The target was a DUF3024 family protein from Paraperlucidibaca.

Target sequence: MMDSRLQTRVKDHLDVLMADIRPQPSERKNHDFSYRLSEALFIIEKQEPHENSDVITSTPLVKVLHLEEPEAWALYVLNDESNWQAYETTSTAADLAQALVAVRSIIASKASEQLIGDNV

Starting nanobody, numbered sequentially along the chain: EVQLVESGGGLVQPGGSLRLSCAASDYTFSILAAGWYRQAPGKGREFVAAILSVGATYYADSVKGRFTISRDNSKNTVYLQMNSLRAEDTAVYYCAADFERDPFDYYWGQGTQVTVSS

Folding the sequences together gives this model.
């Protein structure tokens, strides 16, 4: 679990990440990114419009779990069955900076996978 | 909603052993990561051990070499084998788990009492 000082540090880094990856404000109704942070973990989500309503679909991209002793950051991605599984390239990182490098790589990889299936 | 059910607590003499179990109540949800935490009266909650889906294990320095965390995926259950118990291990032990299908946060059990006393 993360103490309040660590949660604040993580929040600050996630806010920087959002500033880097979120589209221009005028485009955010078409797709966007957000995060969720608890004392145990954080999740990066992609937000996309639902084809038949005003509903925005939130799709998790990556989950990062904090471990205390020794400090480690476990990384998970969704598999083809929409279940979390360990990220094979980097299943754990020794510090937050390394975890966020892996997070950025995962997000970049998801962007390059083409979202044509989502434009129906 | 998933529920965690802890069992195996009790009264034991110093140097004794106990095995705690934590079972998920909903069979359709697999445990992604799980841990044990403990709380003695008047103290904050303390990390004890964790196990990840890839099998990696983590231990507080105070329990290393005495406690072993393990899991049985076929039963969706996590275990804590506690050996060489000391009076300082007296606490309520809580299981916490995250699941491969659930969205966001750890779930917590109700706790099981471990008392190490002559």
């Amino acid at each position: 679990m993360m103490d309040s000082r660590l949660q604040t540090r993580v929040k600050d880094h996630l806010d920087v990440l959002m500033a880097d990856i979120r589209p221009q404000p005028s485009e955010r109704k078409n797709h966007d990114f957000s995060y969720r942070l608890s004392e145990a973990l954080f999740i990066i989500e992609k937000q996309e419009p639902h084809e038949n309503s005003d509903v925005i679909t939130s799709t998790p991209l990556v989950k990062v779990l904090h471990l205390e002793e020794p400090e480690a950051w476990a990384l998970y991605v969704l598999n083809d069955e929409s279940n979390w599984q360990a990220y094979e390239t980097t299943s754990t990182a020794a510090d937050l900076a390394q975890a966020l490098v892996a997070v950025r790589s995962i997000i970049a990889s998801k962007a390059s996978e083409q979202l044509i299936g989502d434009n129906v | 909603e998933v529920q965690l059910v802890e069992s195996g607590g009790g009264l034991v003499q110093p140097g004794g052993s106990l095995r705690l179990s934590c079972a998920a109540s909903d069979y359709t949800f697999s445990i992604l990561a799980a841990g044990w935490y403990r709380q003695a009266p008047g103290k904050g909650r303390e990390f004890v051990a964790a196990i990840l889906s890839v099998g990696a294990t983590y231990y507080a320095d105070s329990v290393k070499g005495r406690f072993t965390i393990s899991r049985d995926n076929s039963k969706n259950t996590v275990y804590l084998q506690m050996n060489s118990l000391r009076a300082e291990d007296t606490a309520v032990y809580y299981c916490a788990a995250d699941f491969e299908r659930d969205p966001f946060d750890y779930y917590w059990g109700q706790g099981t009492q471990v008392t190490v006393s002559s």

All structures and binding effects described here were computed, and none was measured.

## Candidate 1

Changing the binder's Tyr58 to Ala in CDR2 and Glu100 to Arg in CDR3 gave a far poorer predicted binder. Tyr58 had lain against target Leu67, Glu69, Pro70 and Ala72, while Glu100 had touched target Asn83 and formed a backbone hydrogen bond with Trp84. The candidate could not be placed reliably on the target. Losing the broad ring, reversing the charge or both may have been responsible, and the starting sequence remained the working design.

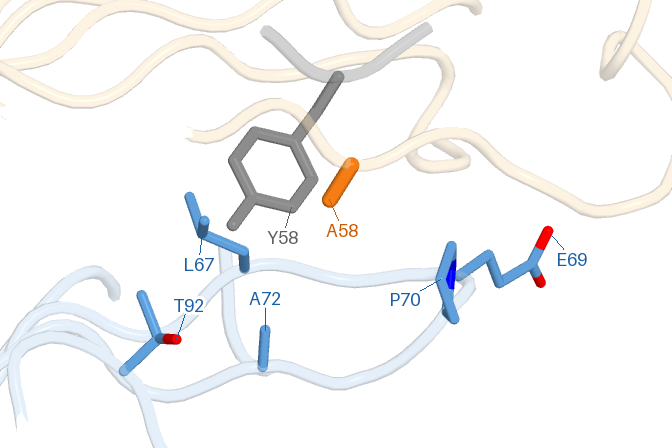
Tyr58 to Ala is shown with the old side chain gray, the new one orange and target residues, including Leu67, Glu69 and Pro70, blue. Throughout, dashed lines are the polar contacts of just the one model drawn; the text goes by what most predictions agree on, which may be fewer bonds.

## Candidate 2

With Leu32 to Trp in CDR1 and Arg101 to Trp in CDR3, predicted affinity fell sharply. Leu32 had nestled against target Tyr76 and Trp84, and Arg101 had hydrogen-bonded to target Asn83. Tryptophan might have crowded the first site or forfeited the polar contact at the second, but no dependable structure emerged to tell. Neither replacement was kept.

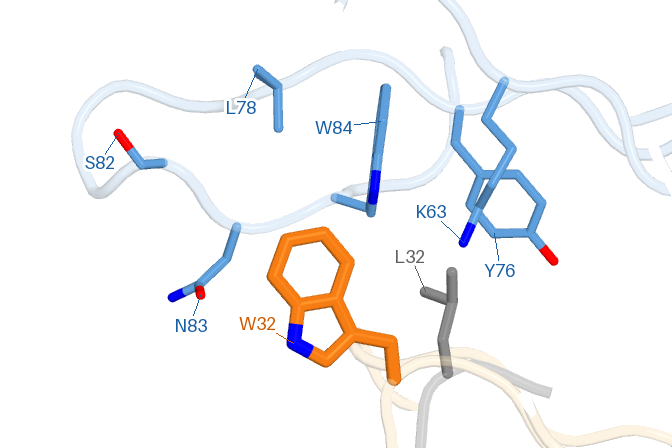
Leu32 to Trp is shown beside target Tyr76, Asn83 and Trp84.

## Candidate 3

Ala34 to Gly in CDR1 together with Phe104 to Leu in CDR3 was predicted to be harmful, and was discarded. Ala34 had no consistent target contact, whereas Phe104 had covered target Arg36, Ser38, Leu41 and Ile43. The new binding geometry was uncertain. Leucine may have covered that patch less well than a flat ring, or glycine may have loosened the binder's backbone.

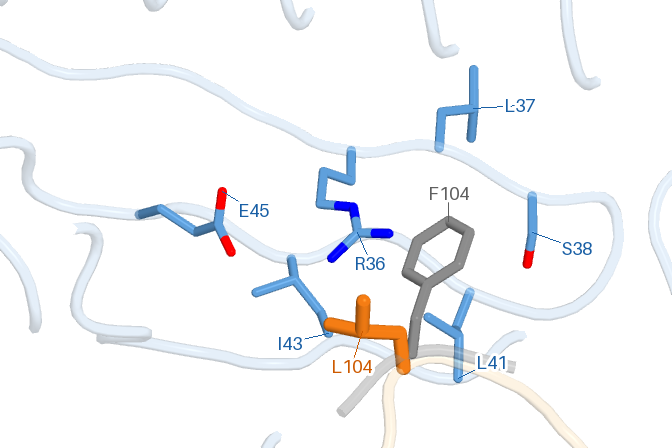
Phe104 to Leu appears with target Arg36, Ser38, Leu41 and Ile43.

## Candidate 4

Two CDR3 replacements, Asp102 to Ser and Phe104 to Tyr, produced a better predicted binder. Asp102 had only grazed target Lys63 and Trp84, but Ser102 made a hydrogen bond to Trp84 involving the backbone. Tyr104 still rested on target Arg36 and Ile43, though no longer on Ser38 or Leu41. Elsewhere, binder Tyr106 gained target Leu41, and binder Phe47 lost target Glu69. The new bond plausibly outweighed the lost packing, although the replacements were not tested separately. This became the working design.

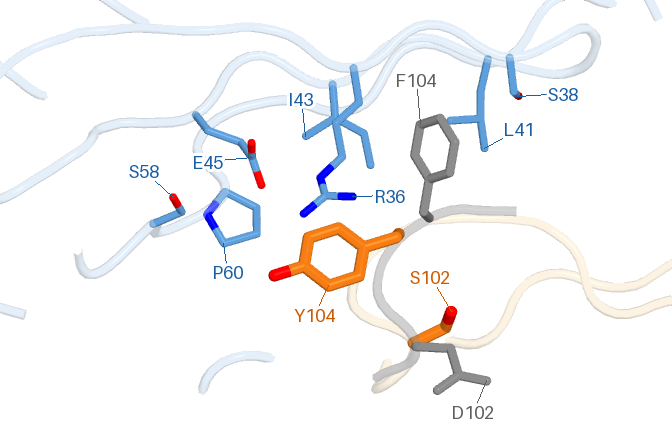
Phe104 to Tyr and Asp102 to Ser are shown with target Arg36, Leu41 and Ile43.

## Candidate 5

Glu100 to Val and Tyr106 to Leu, both in CDR3, raised predicted affinity and were carried forward. Val100 preserved the main-chain hydrogen bond to target Trp84 and packed against Asn83, which glutamate had ceased to do in the working design. Valine's branched side chain favors an extended backbone, which may have suited pairing with this target strand. Leu106 retained only target Ala40, where tyrosine had also reached Met1, Leu41 and Leu65, so its contacts offered no explanation for the gain.

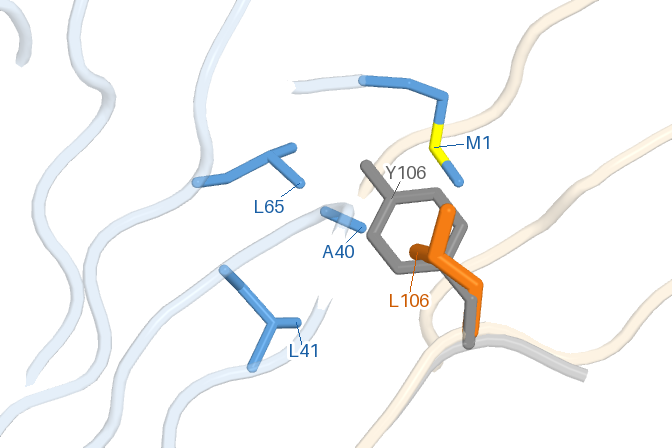
Tyr106 to Leu is drawn with target Met1, Ala40, Leu41 and Leu65.

## Candidate 6

The combination of Ala33 to Val in CDR1 and Ser102 to Met in CDR3 was inferior by the score. Val33 pressed against target Leu65 and Tyr76, which alanine had scarcely reached. Binder Pro103 also gained a backbone hydrogen bond to target Lys63, and binder Tyr104 met target Pro60. Met102, however, lost the bond to target Trp84 and found no lasting contact. That loss may have outweighed the additions, and the pair was dropped.

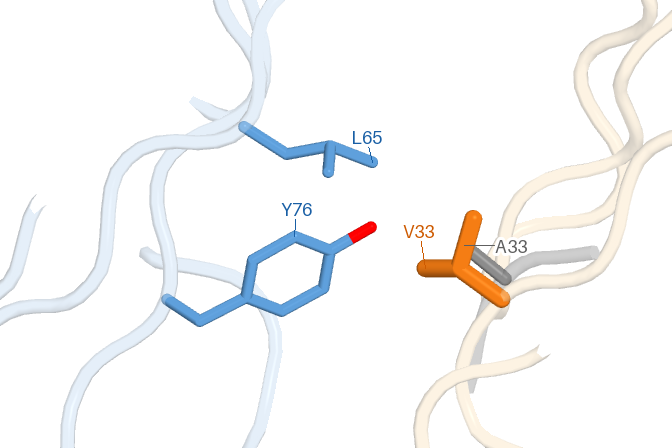
Ala33 to Val is shown next to target Leu65 and Tyr76.

## Candidate 7

Changing Val100 to Gly and Tyr104 to Phe made the nanobody much less likely to bind, by the model. Val100 had engaged target Asn83 and Trp84, and Tyr104 had leaned on target Arg36, but no trustworthy arrangement was found for their replacements. Since phenylalanine had been accommodated in the starting design, suspicion fell on glycine, whose flexibility could have unsettled the backbone pairing. The working design was unchanged.

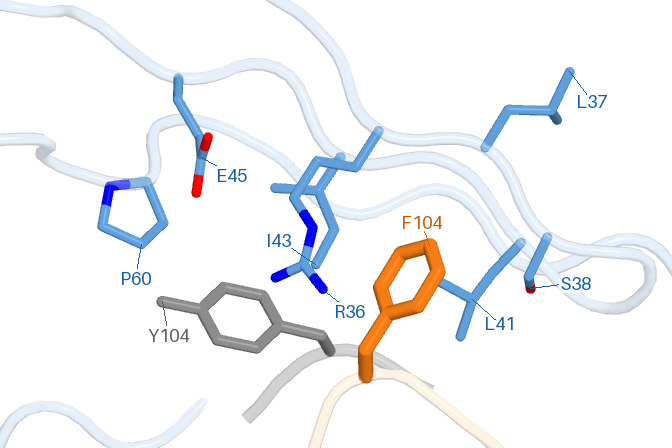
Tyr104 to Phe appears near target Arg36, Leu41 and Ile43.

## Candidate 8

Leu52 to Met in CDR2 and Val100 to Ile in CDR3 were jointly predicted to be very harmful, and were set aside. Leu52 had contacted target Leu67 and Ala74, and Val100 had lain along target Asn83 and Trp84. The new contacts could not be assigned with confidence. Both replacements preserved hydrophobic character, which suggested that shape or size mattered at one or both sites.

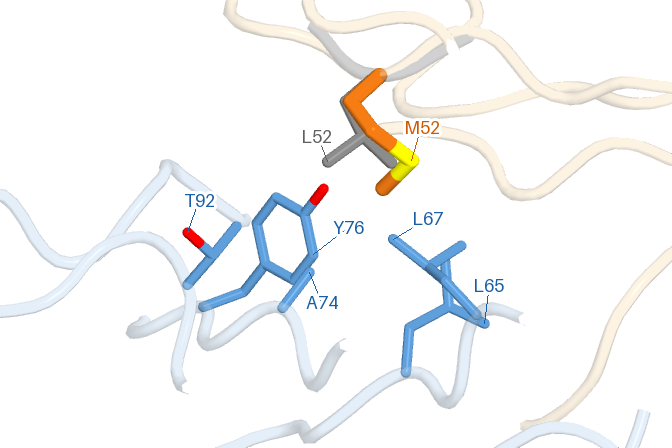
Leu52 to Met is shown with target Leu65, Leu67, Ala74 and Tyr76.

## Candidate 9

Val54 to Thr in CDR2, combined with Tyr104 to Phe in CDR3, was superior by the score and became the working design. Thr54 stayed peripheral, brushing target Ala86 as valine had, and now Ser91 too. Phe104 spread beyond target Arg36 to Leu37, Ser38, Leu41 and Ile43, and made a backbone hydrogen bond with Lys63. Without its hydroxyl, the ring may have settled more fully onto this partly hydrophobic patch, though Thr54 could also have contributed. The result further implicated Gly100 in candidate 7.

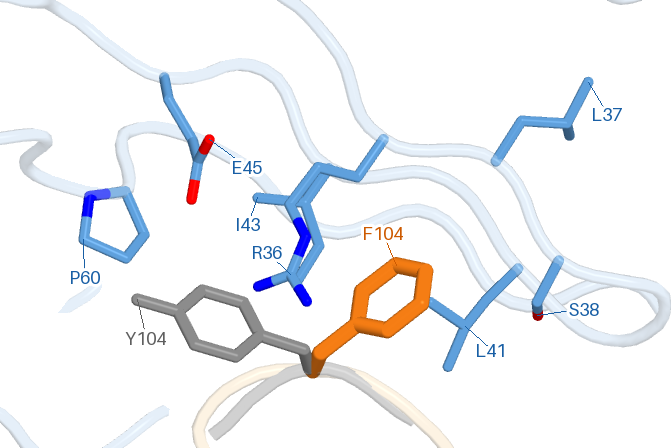
Tyr104 to Phe is drawn among target Arg36, Leu37, Ser38, Leu41 and Ile43.

## Candidate 10

After Thr54 to Ala in CDR2 and Asp105 to Leu in CDR3, predicted affinity fell steeply. Thr54 had only skimmed the target, but Asp105 had hydrogen-bonded to target Ser38, which a leucine side chain cannot do. That seemed the likelier cause, although the modelled complex was too uncertain to confirm it. Both replacements were abandoned.

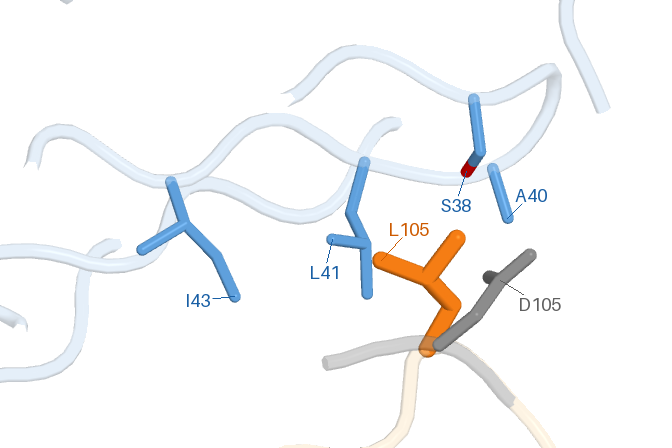
Asp105 to Leu is shown beside target Ser38, Ala40 and Leu41.

## Candidate 11

The neighboring CDR3 replacements Phe99 to Met and Val100 to Ser yielded a much poorer predicted binder, which was not kept. Position 99 remained marginal, lightly touching target Trp84 and now also Lys63. Ser100 held the main-chain bond to target Trp84 but lost valine's packing against Asn83. The bond alone may have been insufficient, or Phe99 may have helped shape the loop.

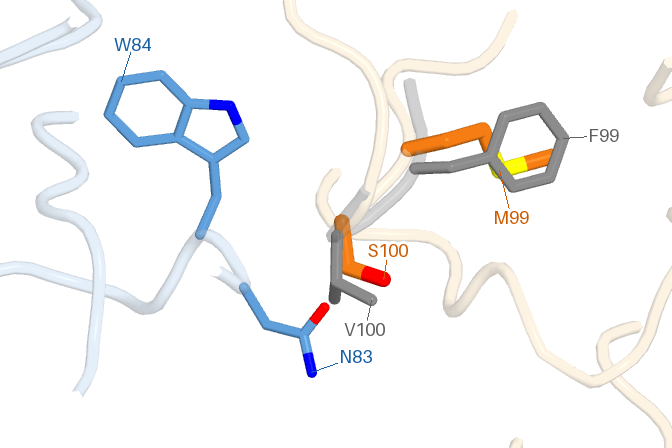
Val100 to Ser and Phe99 to Met appear with target Asn83 and Trp84.

## Candidate 12

Thr54 to Ile with Phe104 to Arg was far inferior by the score and was rejected. Ile54 made the same faint contacts with target Ala86 and Ser91, and binder Leu52 regained target Ala74. Arg104 surrendered the ring's packing and the backbone bond to target Lys63, leaving only a glancing contact with Arg36. A positive charge probably suited neither that target arginine nor the hydrophobic residues beside it.

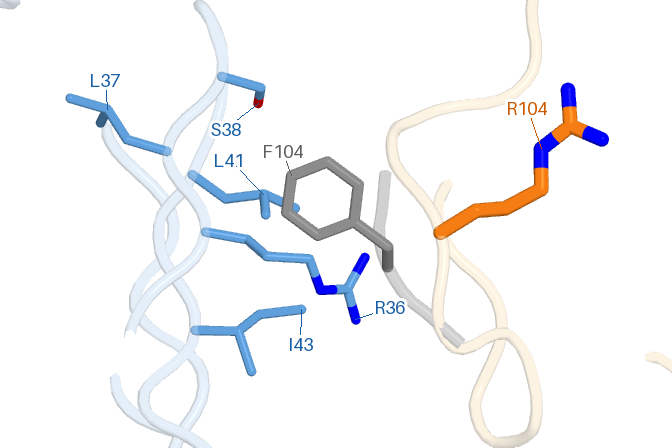
Phe104 to Arg is shown with target Arg36, Leu37, Leu41 and Ile43.

## Candidate 13

With Ala56 to Arg in CDR2 and Pro103 to Leu in CDR3, the nanobody was less likely to bind, by the model. Arg56 formed a hydrogen bond to target Thr92 where alanine had made no regular contact, and Leu103, like proline, only brushed target Arg36 and Ile43. These contacts did not explain the decline, though proline's rigidity may have helped position binder Phe104. Neither replacement was adopted.

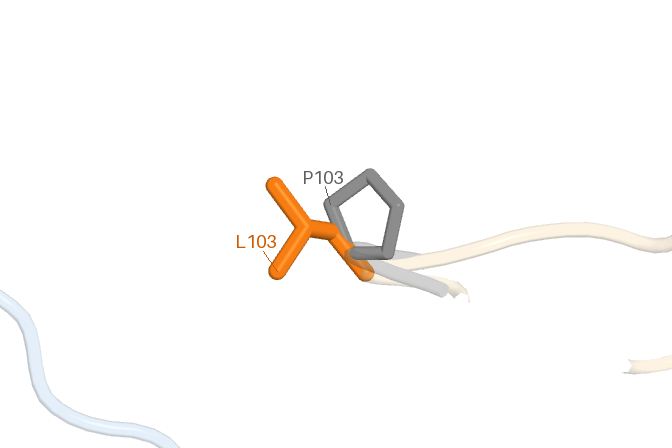
Pro103 to Leu is shown with no target residue near enough to be drawn.

## Candidate 14

Ser53 to Tyr in CDR2 and Arg101 to Asn in CDR3 were together predicted to be harmless, leaving the outcome about level. Position 53 exchanged a faint contact with target Tyr76 for one with Ala86, position 101 stayed at the fringe of target Asn83, and binder Asp105 added packing against target Ser38. The peripheral location of both replacements probably explained the tolerance. The working design was retained.

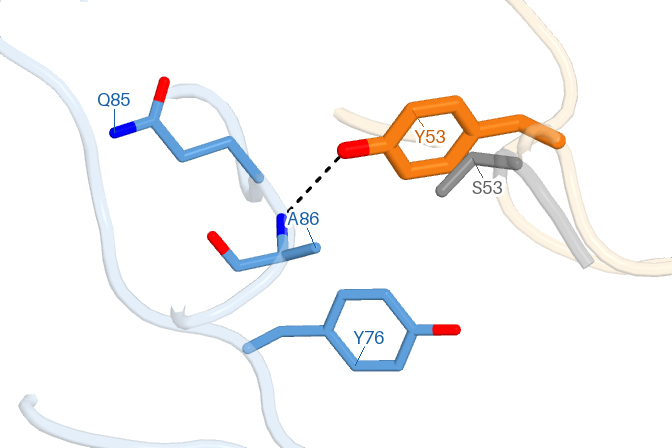
Ser53 to Tyr is drawn near target Tyr76, Gln85 and Ala86.

## Candidate 15

Leu52 to Trp and Phe104 to Glu caused a large fall in predicted affinity and were discarded. Leu52 had rested on target Leu67, and Phe104 on the patch around target Leu41 and Ile43. No convincing placement remained. Tryptophan may have been too bulky, and glutamate, despite its possible attraction to target Arg36, lacked the ring's nonpolar surface.

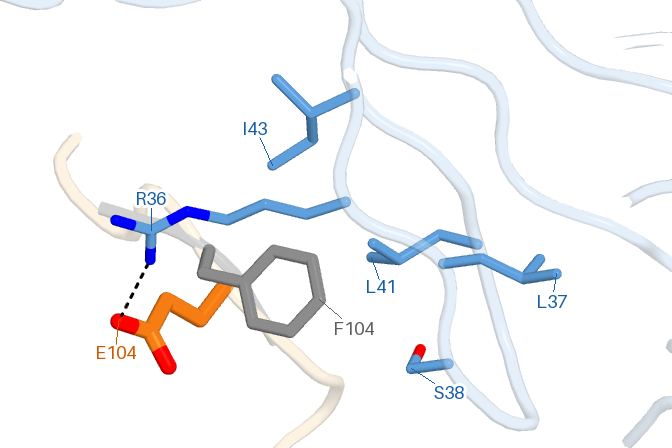
Phe104 to Glu appears beside target Arg36, Leu41 and Ile43.

## Candidate 16

Changing Leu32 to Phe in CDR1 and Asp105 to Thr in CDR3 gave a far poorer predicted binder, and the working design stood. Leu32 had fitted against target Tyr76 and Trp84, and Asp105 had bonded to target Ser38. The new interface was poorly defined, so crowding by the ring and a weakened hydrogen bond both remained possible causes.

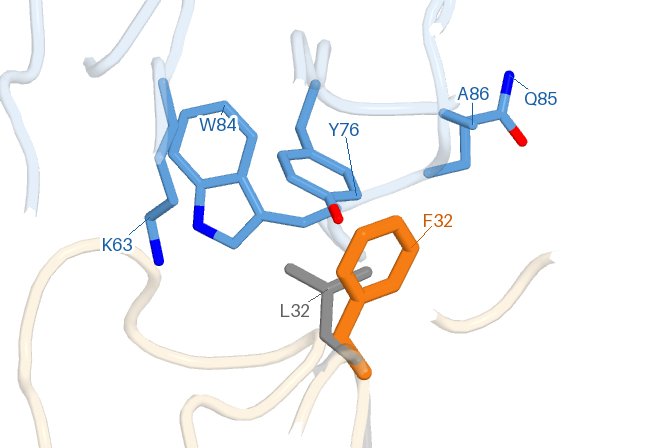
Leu32 to Phe is shown near target Tyr76 and Trp84, with the variant overlaid on the earlier design's pose.

## The design and its target

The best design overall was candidate 9, which differed from the start by Val54 to Thr, Glu100 to Val, Asp102 to Ser and Tyr106 to Leu. It was a far better predicted binder than the starting nanobody, although its interface was modelled with only moderate confidence.

Final sequence: EVQLVESGGGLVQPGGSLRLSCAASDYTFSILAAGWYRQAPGKGREFVAAILSTGATYYADSVKGRFTISRDNSKNTVYLQMNSLRAEDTAVYYCAADFVRSPFDLYWGQGTQVTVSS

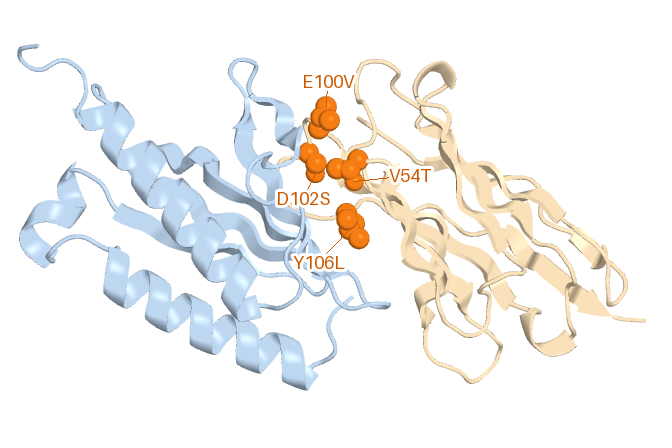
The final complex is shown with the target pale blue, the binder pale orange and the side chains that differ from the start as orange spheres.

Because replacements came in pairs, preferences at single positions remained inferences. In CDR3, the predictions favored an aromatic ring at 104, preferably phenylalanine, over target Arg36, Leu41 and Ile43. They also favored compact valine at 100 and small serine at 102, supporting hydrogen bonds to target Trp84, and aspartate at 105 for target Ser38. Leucine sufficed at 106.

In the other loops, they favored keeping Leu32 against target Tyr76 and Trp84, and Leu52 and the Tyr58 ring against target Leu67. Salt bridges from binder Arg45 and Asp98 to target Glu39 and Lys63, respectively, persisted but were never varied, as did packing by binder Tyr37, Phe47 and Trp108.

The predictions disfavored candidates with aromatic bulk at 32 or 52, alanine at 58, a charged or aliphatic residue at 104, or substitutes for Val100, Ser102, Pro103 or Asp105. Added contacts alone did not ensure improvement, and the model appeared to prefer closely fitting side chains on a CDR3 whose backbone could bond to the target.